The target is a bacterial non-heme iron oxygenase ferredoxin subunit: MATEIASTQDLAIGEMMGVEKDGTSLLVANVDGSFYAINNICTHMRCKLSEGVLTGDTVQCPCHGSIFNVKTGAVEKGPANSPVSSYPIEIEGDRIMAEL

The starting antibody Fv, with VH and VL each numbered sequentially: VH: QVQLKESGPGLVAPSQSLSITCTVSGFSLADSSVHWVRQPPGKGLEWLGIIFALGLEAYDSALMSRLSISKDNSKSQVFLKMNSLQSTDTAMYYCASVYFDNPTEVRYWGQGTLVTVSA VL: DVLMTQTPLSLPVSLGDQASISCRSSQILEEEDVDTNLEWYLQKPGQSPKLLIYKVSNRYSGVPDRFSGSGSGTDFTLKISGVEAEDLGVYYCFQEDYSQSTFGGGTQLEIK

Predicted structure:
Amino acid sequence: MATEIASTQDLAIGEMMGVEKDGTSLLVANVDGSFYAINNICTHMRCKLSEGVLTGDTVQCPCHGSIFNVKTGAVEKGPANSPVSSYPIEIEGDRIMAEL
Amino acid sequence: QVQLKESGPGLVAPSQSLSITCTVSGFSLADSSVHWVRQPPGKGLEWLGIIFALGLEAYDSALMSRLSISKDNSKSQVFLKMNSLQSTDTAMYYCASVYFDNPTEVRYWGQGTLVTVSA
Amino acid sequence: DVLMTQTPLSLPVSLGDQASISCRSSQILEEEDVDTNLEWYLQKPGQSPKLLIYKVSNRYSGVPDRFSGSGSGTDFTLKISGVEAEDLGVYYCFQEDYSQSTFGGGTQLEIK
């Protein structure tokens, strides 16, 4: 069942934010006008990715510098070895909806 | 060559503050994390806290009200401050780094510096 | 905070014996899609600790293959096959996490 995780009004192009929803920590990012959601928890050591740096379509973890793709959750640079979950989203008006 | 070296005051009076500097060489603090660990004489290792690459910090919950960790990336230095010292804070104090040298996480420890809290 | 309970506190051995050291966490350390950052260290007298095992079972560079780590959930084990004199010292488990890290209480490996 889809739930609202954020508003498009809260995220300009190139911005990201961390969201806690229904026991899940999410990173939501606006990449070139398209929105993406991934699990916010770095697979290396559970650091919150939303406290790092978003550059284009990648986020750098603040703790040890692992890099993840925000569109797919894939690891692009270690020390992390496993991807984070990605969540398909739908836009309803200015609401960003995802199934968690 | 990677090296970490702790420099501390040696002897400190009770109720005073402790300041220890960890000087690193051979890697960038901007890309690494540094733990602080202590060991009271004849006892086990105790984790004190960490400073991460982008400057986030975490501390042992029992000690966090007395601890502060900071760094200066340009000087390659990490700092530990501990307030309100008691004799039970007498210990060897270590800094230890974790950094990623693809594909390996690399760990180095300093040699430690002894701090004695005594009147 | 996660607590780490290490047993035994003292482990007397003869050279050539197998040694087994246990570490139990107060919380499950495994999480889906997150590394299990459980490490083992050896500290010899007058020295800084040296990493032996990381992520439960991986030997660190230069560590002899007589050392092996295993475990899951809350129960973790370091085994040493054929103990040598250079292996004597105090062993620590260490759990590393973003919010809090913890050493076990230590196990002294000594000649009986």

Nothing here has been measured: the structures and all changes in binding are computed predictions.

## Variant 1: VH S33F/V98D

VH S33 hydrogen-bonds to target H64, and VH V98 packs against the same histidine. Does S33F/V98D send predicted binding up, down or leave it flat?

Result: Down.

F33 packs on H64 but cannot hydrogen-bond, and D98 makes no lasting contact. VH F100 also shifts from target G78 and P79 to H64. Either the lost hydrogen bond or the new charge could be responsible.

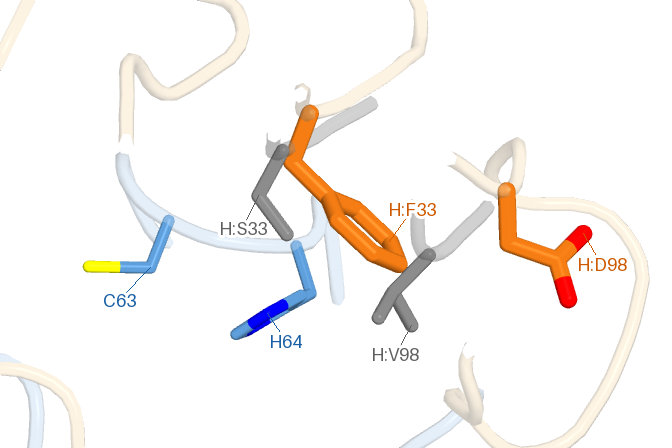
VH S33F/V98D near target C63 and H64, with old side chains gray, new ones orange and target residues blue. Each close-up shows one of several predicted models, with close polar atoms joined by dashes; only those that persist from model to model count as bonds in the text.

## Variant 2: VH L54N/F100Y

VH L54 lies against target G52 and P62, with a backbone hydrogen bond to P62. VH F100 rests on target G78 and P79. Would L54N/F100Y strengthen the modelled grip?

Result: No, it weakens it greatly.

Y100 keeps the ring's contacts. N54 holds P62 but leaves G52, and VH L56 slips off P62. A polar amide may suit this nonpolar patch poorly, though the tyrosine could share the blame.

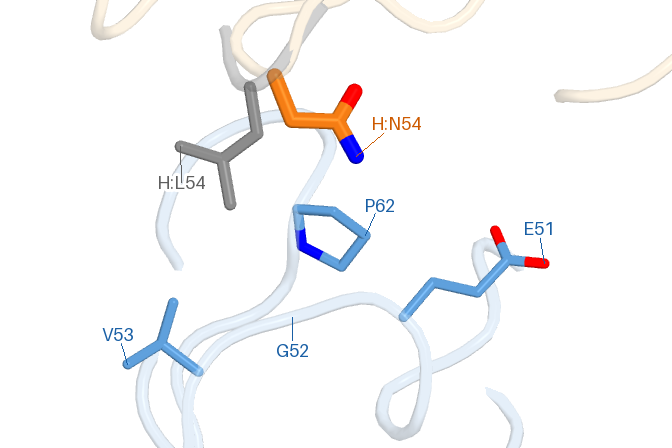
VH L54N beside target E51, G52, V53 and P62.

## Variant 3: VH F100G

F100G alone removes the ring that covers target G78 and P79. Which is predicted to bind more strongly, variant or parent?

Result: The parent.

G100 only grazes P79, and VH E105 loses that proline too. Aromatic rings stack well on proline, and glycine presumably leaves the surface uncovered.

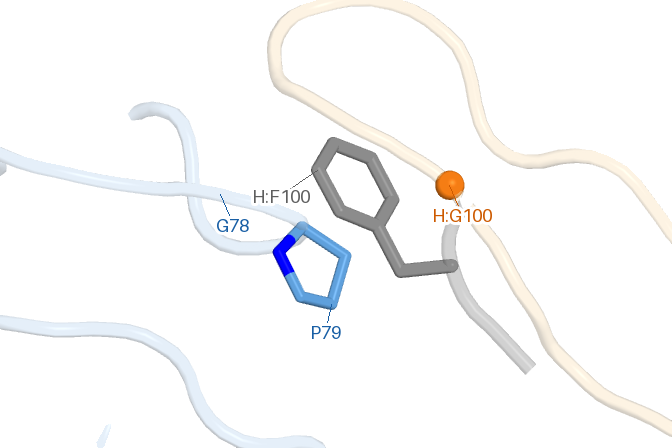
VH F100G with target G78 and P79.

## Variant 4: VH L56I and VL N58D

VH L56 packs on target P62, while VL N58 has no steady contact. Do L56I and N58D undermine the parent's predicted binding?

Result: No, they build on it, and this variant becomes the parent.

I56 keeps P62 and adds target E51, while D58 stays out of contact. Isoleucine's branching may fit this edge better, but neither mutation is tested alone.

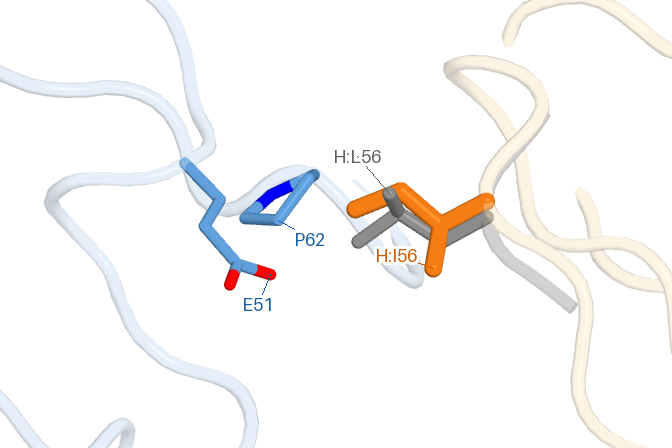
VH L56I against target E51 and P62.

## Variant 5: VH D31E/F100L

VH D31 just brushes target H64, and VH F100 sits on target G78 and P79. Is predicted binding better after D31E/F100L, or not?

Result: Not. It is much worse.

E31 has no stable contact, and L100 keeps only P79. Leucine is hydrophobic but lacks a flat face, which may matter here. The contact changes are modest for so large a drop.

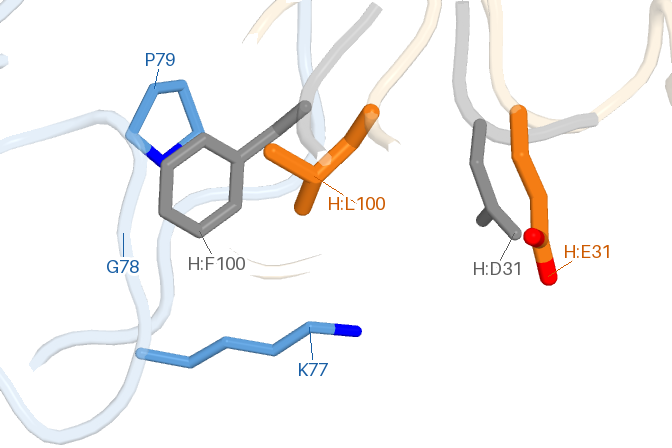
VH D31E/F100L, with target K77, G78 and P79.

## Variant 6: VH F52Y/F100G

VH F52 packs against target C63 and H64, and VH F100 against target G78 and P79. What is the expected outcome of F52Y/F100G?

Result: Likely impaired relative to the parent.

Y52 preserves its contacts, whereas G100 merely skims target K77, G78 and P79. Since F100G is unfavorable alone, the missing ring probably suffices as an explanation.

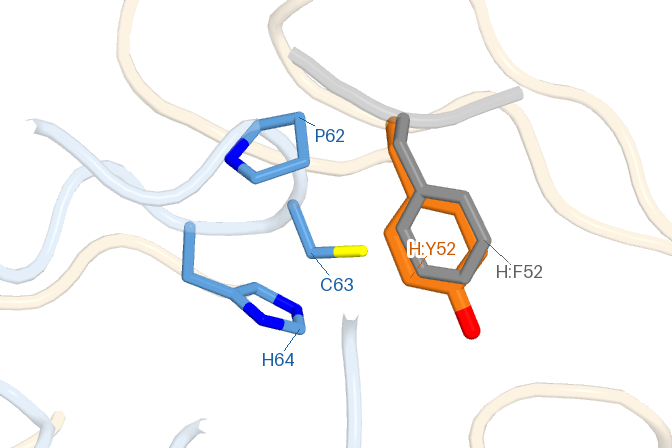
VH F52Y next to target P62, C63 and H64.

## Variant 7: VH F100N

F100N puts a small polar amide in place of the VH ring on target G78 and P79. Up, down or flat: where does predicted binding go?

Result: Down.

N100 hydrogen-bonds to the backbone of G78 and still touches P79. The new bond apparently cannot repay the loss of broad nonpolar packing.

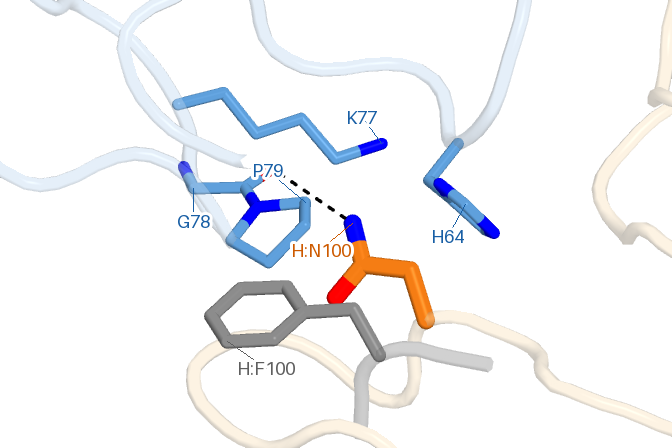
VH F100N among target H64, K77, G78 and P79.

## Variant 8: VH P103G

VH P103, in CDR-H3, makes no lasting contact with the target. Would P103G tighten the predicted hold?

Result: No, it stays roughly where it was, and the parent is kept.

G103 makes no contact either, but its neighbors rearrange. VH F100 trades target G78 for H44 and H64, and VH E105 loses its hydrogen bond to H44. The gains and losses may cancel.

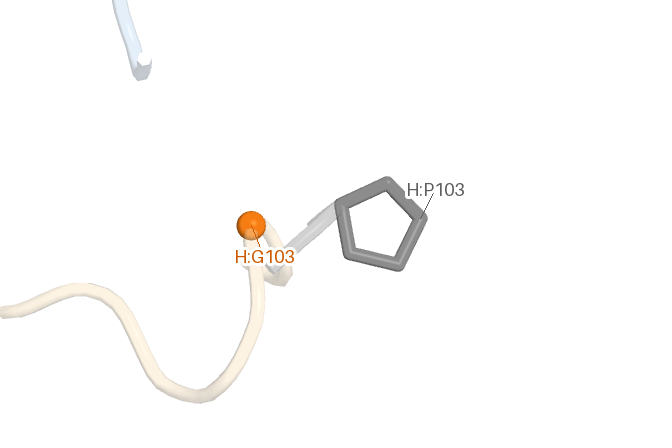
VH P103G, with no target residue near enough to draw.

## Variant 9: VH P103G and VL V34I

VL V34 packs on target T43 and R46, while VH P103 stands clear. With V34I and P103G together, does variant or parent bind more strongly in the prediction?

Result: The variant appears stronger, so both mutations are carried forward.

I34 touches the same residues, and VH F100 now lies on target H44, H64 and P79. Because P103G alone is neutral, V34I probably supplies the gain, at least in this pairing. Its extra carbon may fill the space beside T43 and R46 more snugly.

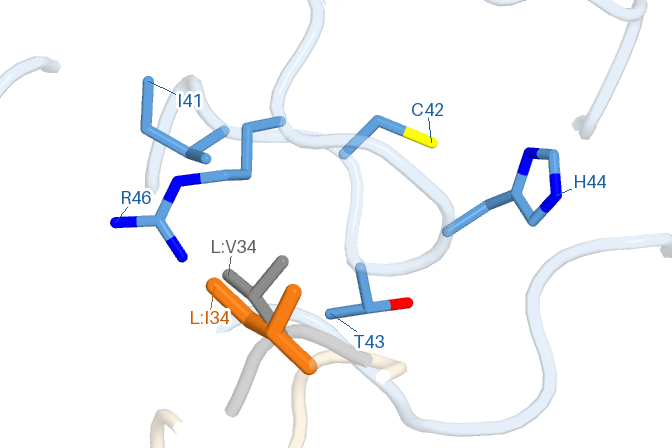
VL V34I with target I41, C42, T43, H44 and R46.

## Variant 10: VH L54I and VL D33E

VH L54 packs on target G52 and P62 and hydrogen-bonds to P62 through its backbone. VL D33 lightly touches target T43 and S82. Do L54I and D33E undercut the parent's modelled binding?

Result: Yes, severely.

E33 remains peripheral. I54 keeps the packing, but its backbone bond disappears, as does the one from VH A53 to target C63. Branching close to the backbone may distort CDR-H2, although L54I is not isolated.

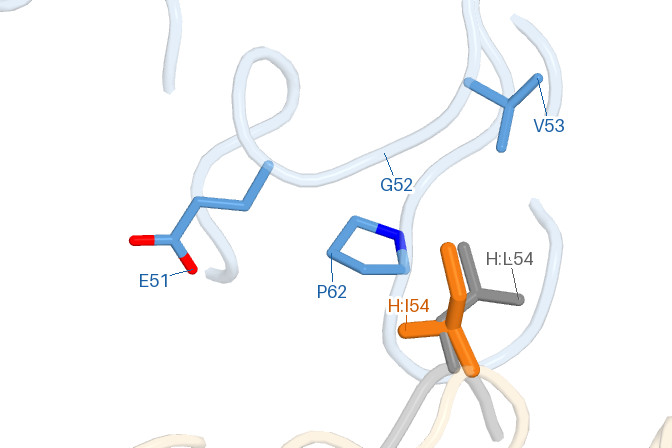
VH L54I facing target E51, G52, V53 and P62.

## Variant 11: VH A53M

VH A53 meets the target through a backbone hydrogen bond to C63. Is binding expected to be better after A53M?

Result: Better, yes. This is the new parent.

M53 retains the bond and lays its side chain across target Q60, P62, H64 and G65. The long, flexible methionine seems to cover surface that alanine cannot reach, without disturbing the backbone pairing.

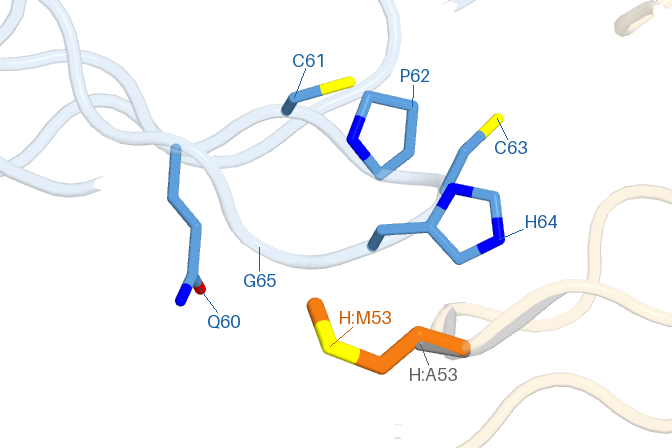
VH A53M with the target stretch from Q60 to G65.

## Variant 12: VL N37Q/Y98P

VL N37 hydrogen-bonds to the backbone of target H44 and packs on M45. VL Y98 packs on target R46 and C47, with a backbone bond to M45. What should we expect of N37Q/Y98P?

Result: Likely comparable to the parent, which stays.

Q37 adds a further hydrogen bond to H44. P98, lacking a backbone NH, loses the bond to M45 but packs on M45, R46 and C47, which may compensate.

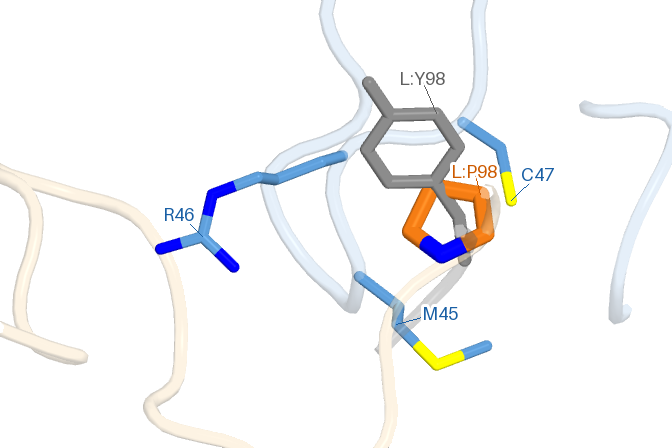
VL Y98P beside target M45, R46 and C47.

## Variant 13: VH F100S and VL E32P

VH F100 spans target H44, H64 and P79, while VL E32 has no steady partner. Do F100S and E32P move predicted binding up, down or not at all?

Result: Down.

S100 hardly reaches H64 and P79, and VH S33 loses its hydrogen bond to H64. P32 remains out of contact. Given the earlier results at VH 100, losing the ring is the likelier cause.

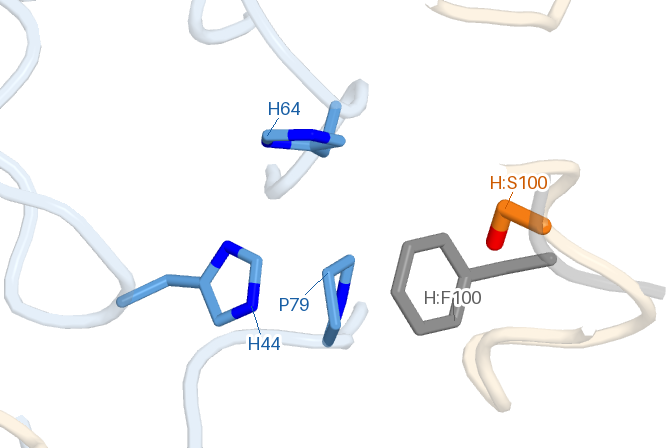
VH F100S with target H44, H64 and P79.

## Variant 14: VL D33G/Y98P

VL D33 brushes target T43 and S82, and VL Y98 engages target M45, R46 and C47. Would D33G/Y98P strengthen the computed grip?

Result: No, it is about the same, and neither mutation is kept.

G33 is as marginal as the aspartate, and P98 again replaces a backbone bond with packing on M45. Neither original side chain looks essential.

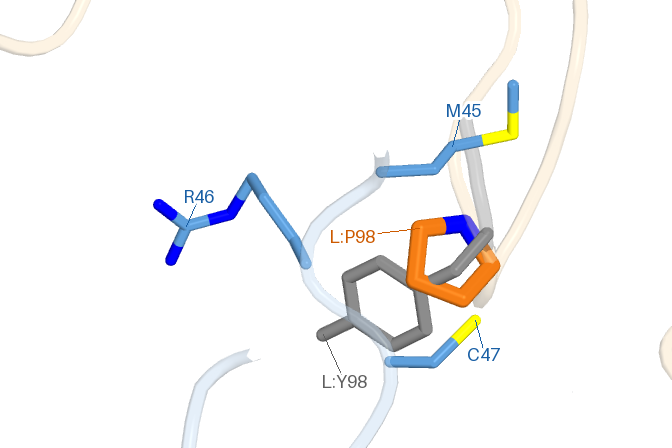
VL Y98P against target M45, R46 and C47.

## Variant 15: VH F100S and VL Y98P

VH F100 covers target H44, H64 and P79, and VL Y98 contacts target M45, R46 and C47. After F100S and Y98P, is variant or parent predicted to bind more tightly?

Result: The parent.

S100 makes only glancing contacts, and P98 holds R46 and C47 but not M45. Y98P is tolerated in its other pairings, so suspicion falls on F100S.

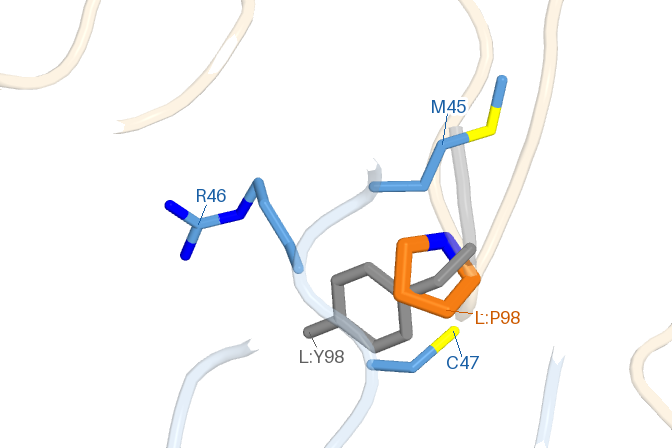
VL Y98P near target M45, R46 and C47.

## Variant 16: VH E105L

VH E105 starts out hydrogen-bonded to target H44 but has no steady contact in the current parent. Does E105L undermine predicted binding?

Result: No, it keeps pace, though the parent is retained.

L105 does not engage the target either. With this position off the interface, exchanging a charge for a hydrophobic group seems to matter little.

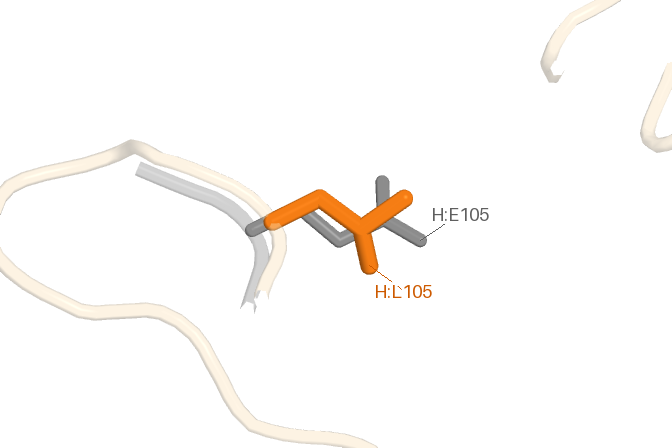
VH E105L, with no target residue close enough to show.

## Variant 17: VL D33G/N37Q

VL D33 grazes target T43 and S82, while VL N37 bonds to the backbone of target H44 and packs on M45. Is modelled binding better after D33G/N37Q?

Result: Not better; essentially unchanged, so the parent stands.

G33 stays at the margin, and Q37 again adds a hydrogen bond to H44. That bond may do little more than offset the water the amide must shed.

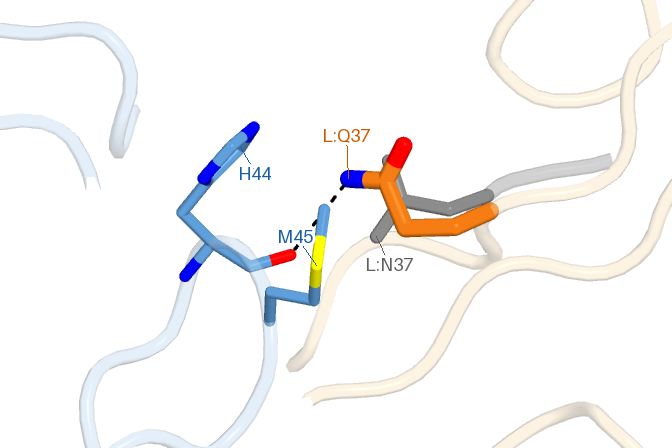
VL N37Q with target H44 and M45.

## Variant 18: VH F52K and VL E96Y

VH F52 packs on target C63 and H64, and VL E96 on target M45. What is the expected effect of F52K with E96Y?

Result: Likely much impaired relative to the parent.

K52 keeps C63 but loses H64, while Y96 still touches M45. Replacing a ring with a partly buried charge is a plausible cause, though the bulkier Y96 may contribute.

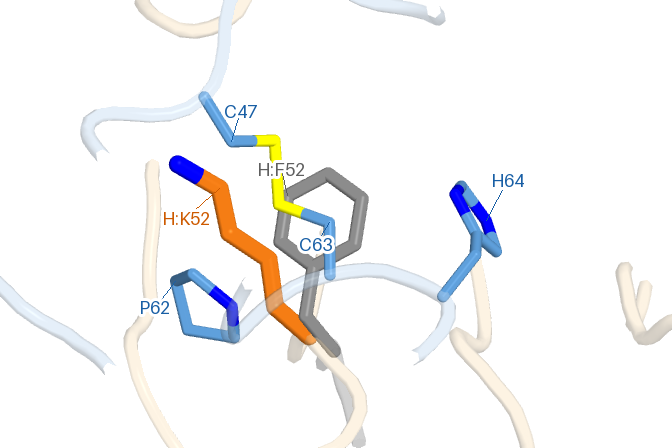
VH F52K among target C47, P62, C63 and H64.

## What the target wants

The best design is variant 11, carrying VH A53M/L56I/P103G and VL V34I/N58D. It is predicted to bind far better than the start, with a confidently modelled interface.

Its sequence: VH: QVQLKESGPGLVAPSQSLSITCTVSGFSLADSSVHWVRQPPGKGLEWLGIIFMLGIEAYDSALMSRLSISKDNSKSQVFLKMNSLQSTDTAMYYCASVYFDNGTEVRYWGQGTLVTVSA VL: DVLMTQTPLSLPVSLGDQASISCRSSQILEEEDIDTNLEWYLQKPGQSPKLLIYKVSDRYSGVPDRFSGSGSGTDFTLKISGVEAEDLGVYYCFQEDYSQSTFGGGTQLEIK

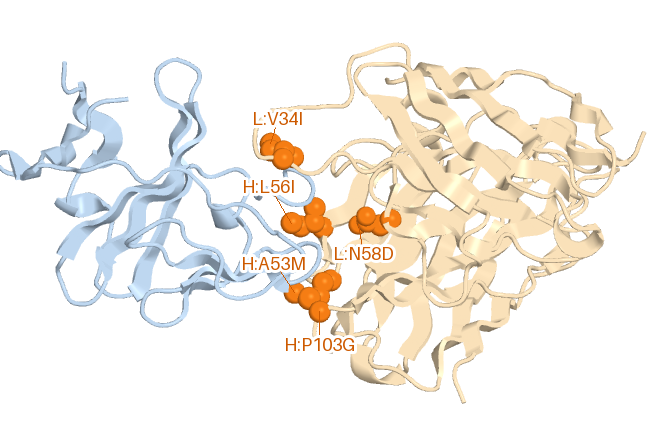
The final complex, with the target pale blue, the binder pale orange and side chains that differ from the start as orange spheres.

The predictions favor nonpolar cover of the target loop around P62, C63 and H64. That means a ring at VH 52, methionine at 53, leucine at 54 and isoleucine at 56, with the backbone bonds from 53 and 54 intact. VH S33 supplies a hydrogen bond to H64. VH 100 is best left as phenylalanine, lying on target H44, H64 and P79, since every variant replacing it fares worse.

Along target T43 to C47, the favored design has isoleucine at VL 34, hydrogen bonds from VL D35 and N37, packing from VL E96 and Y98, and a salt bridge from VL D97 to R46. D35 and D97 are never varied, so their importance rests on contacts alone. There is apparent latitude for VL D33G, N37Q and Y98P, and at VH 103 and 105.

The predictions argue against shrinking VH 100 and, less certainly because these mutations come in pairs, against charge at VH 52 or 98, bulk at VH 33, and asparagine or isoleucine at VH 54. Added side-chain hydrogen bonds bring no predicted gain here, whereas the improvements all accompany larger or reshaped hydrophobic side chains.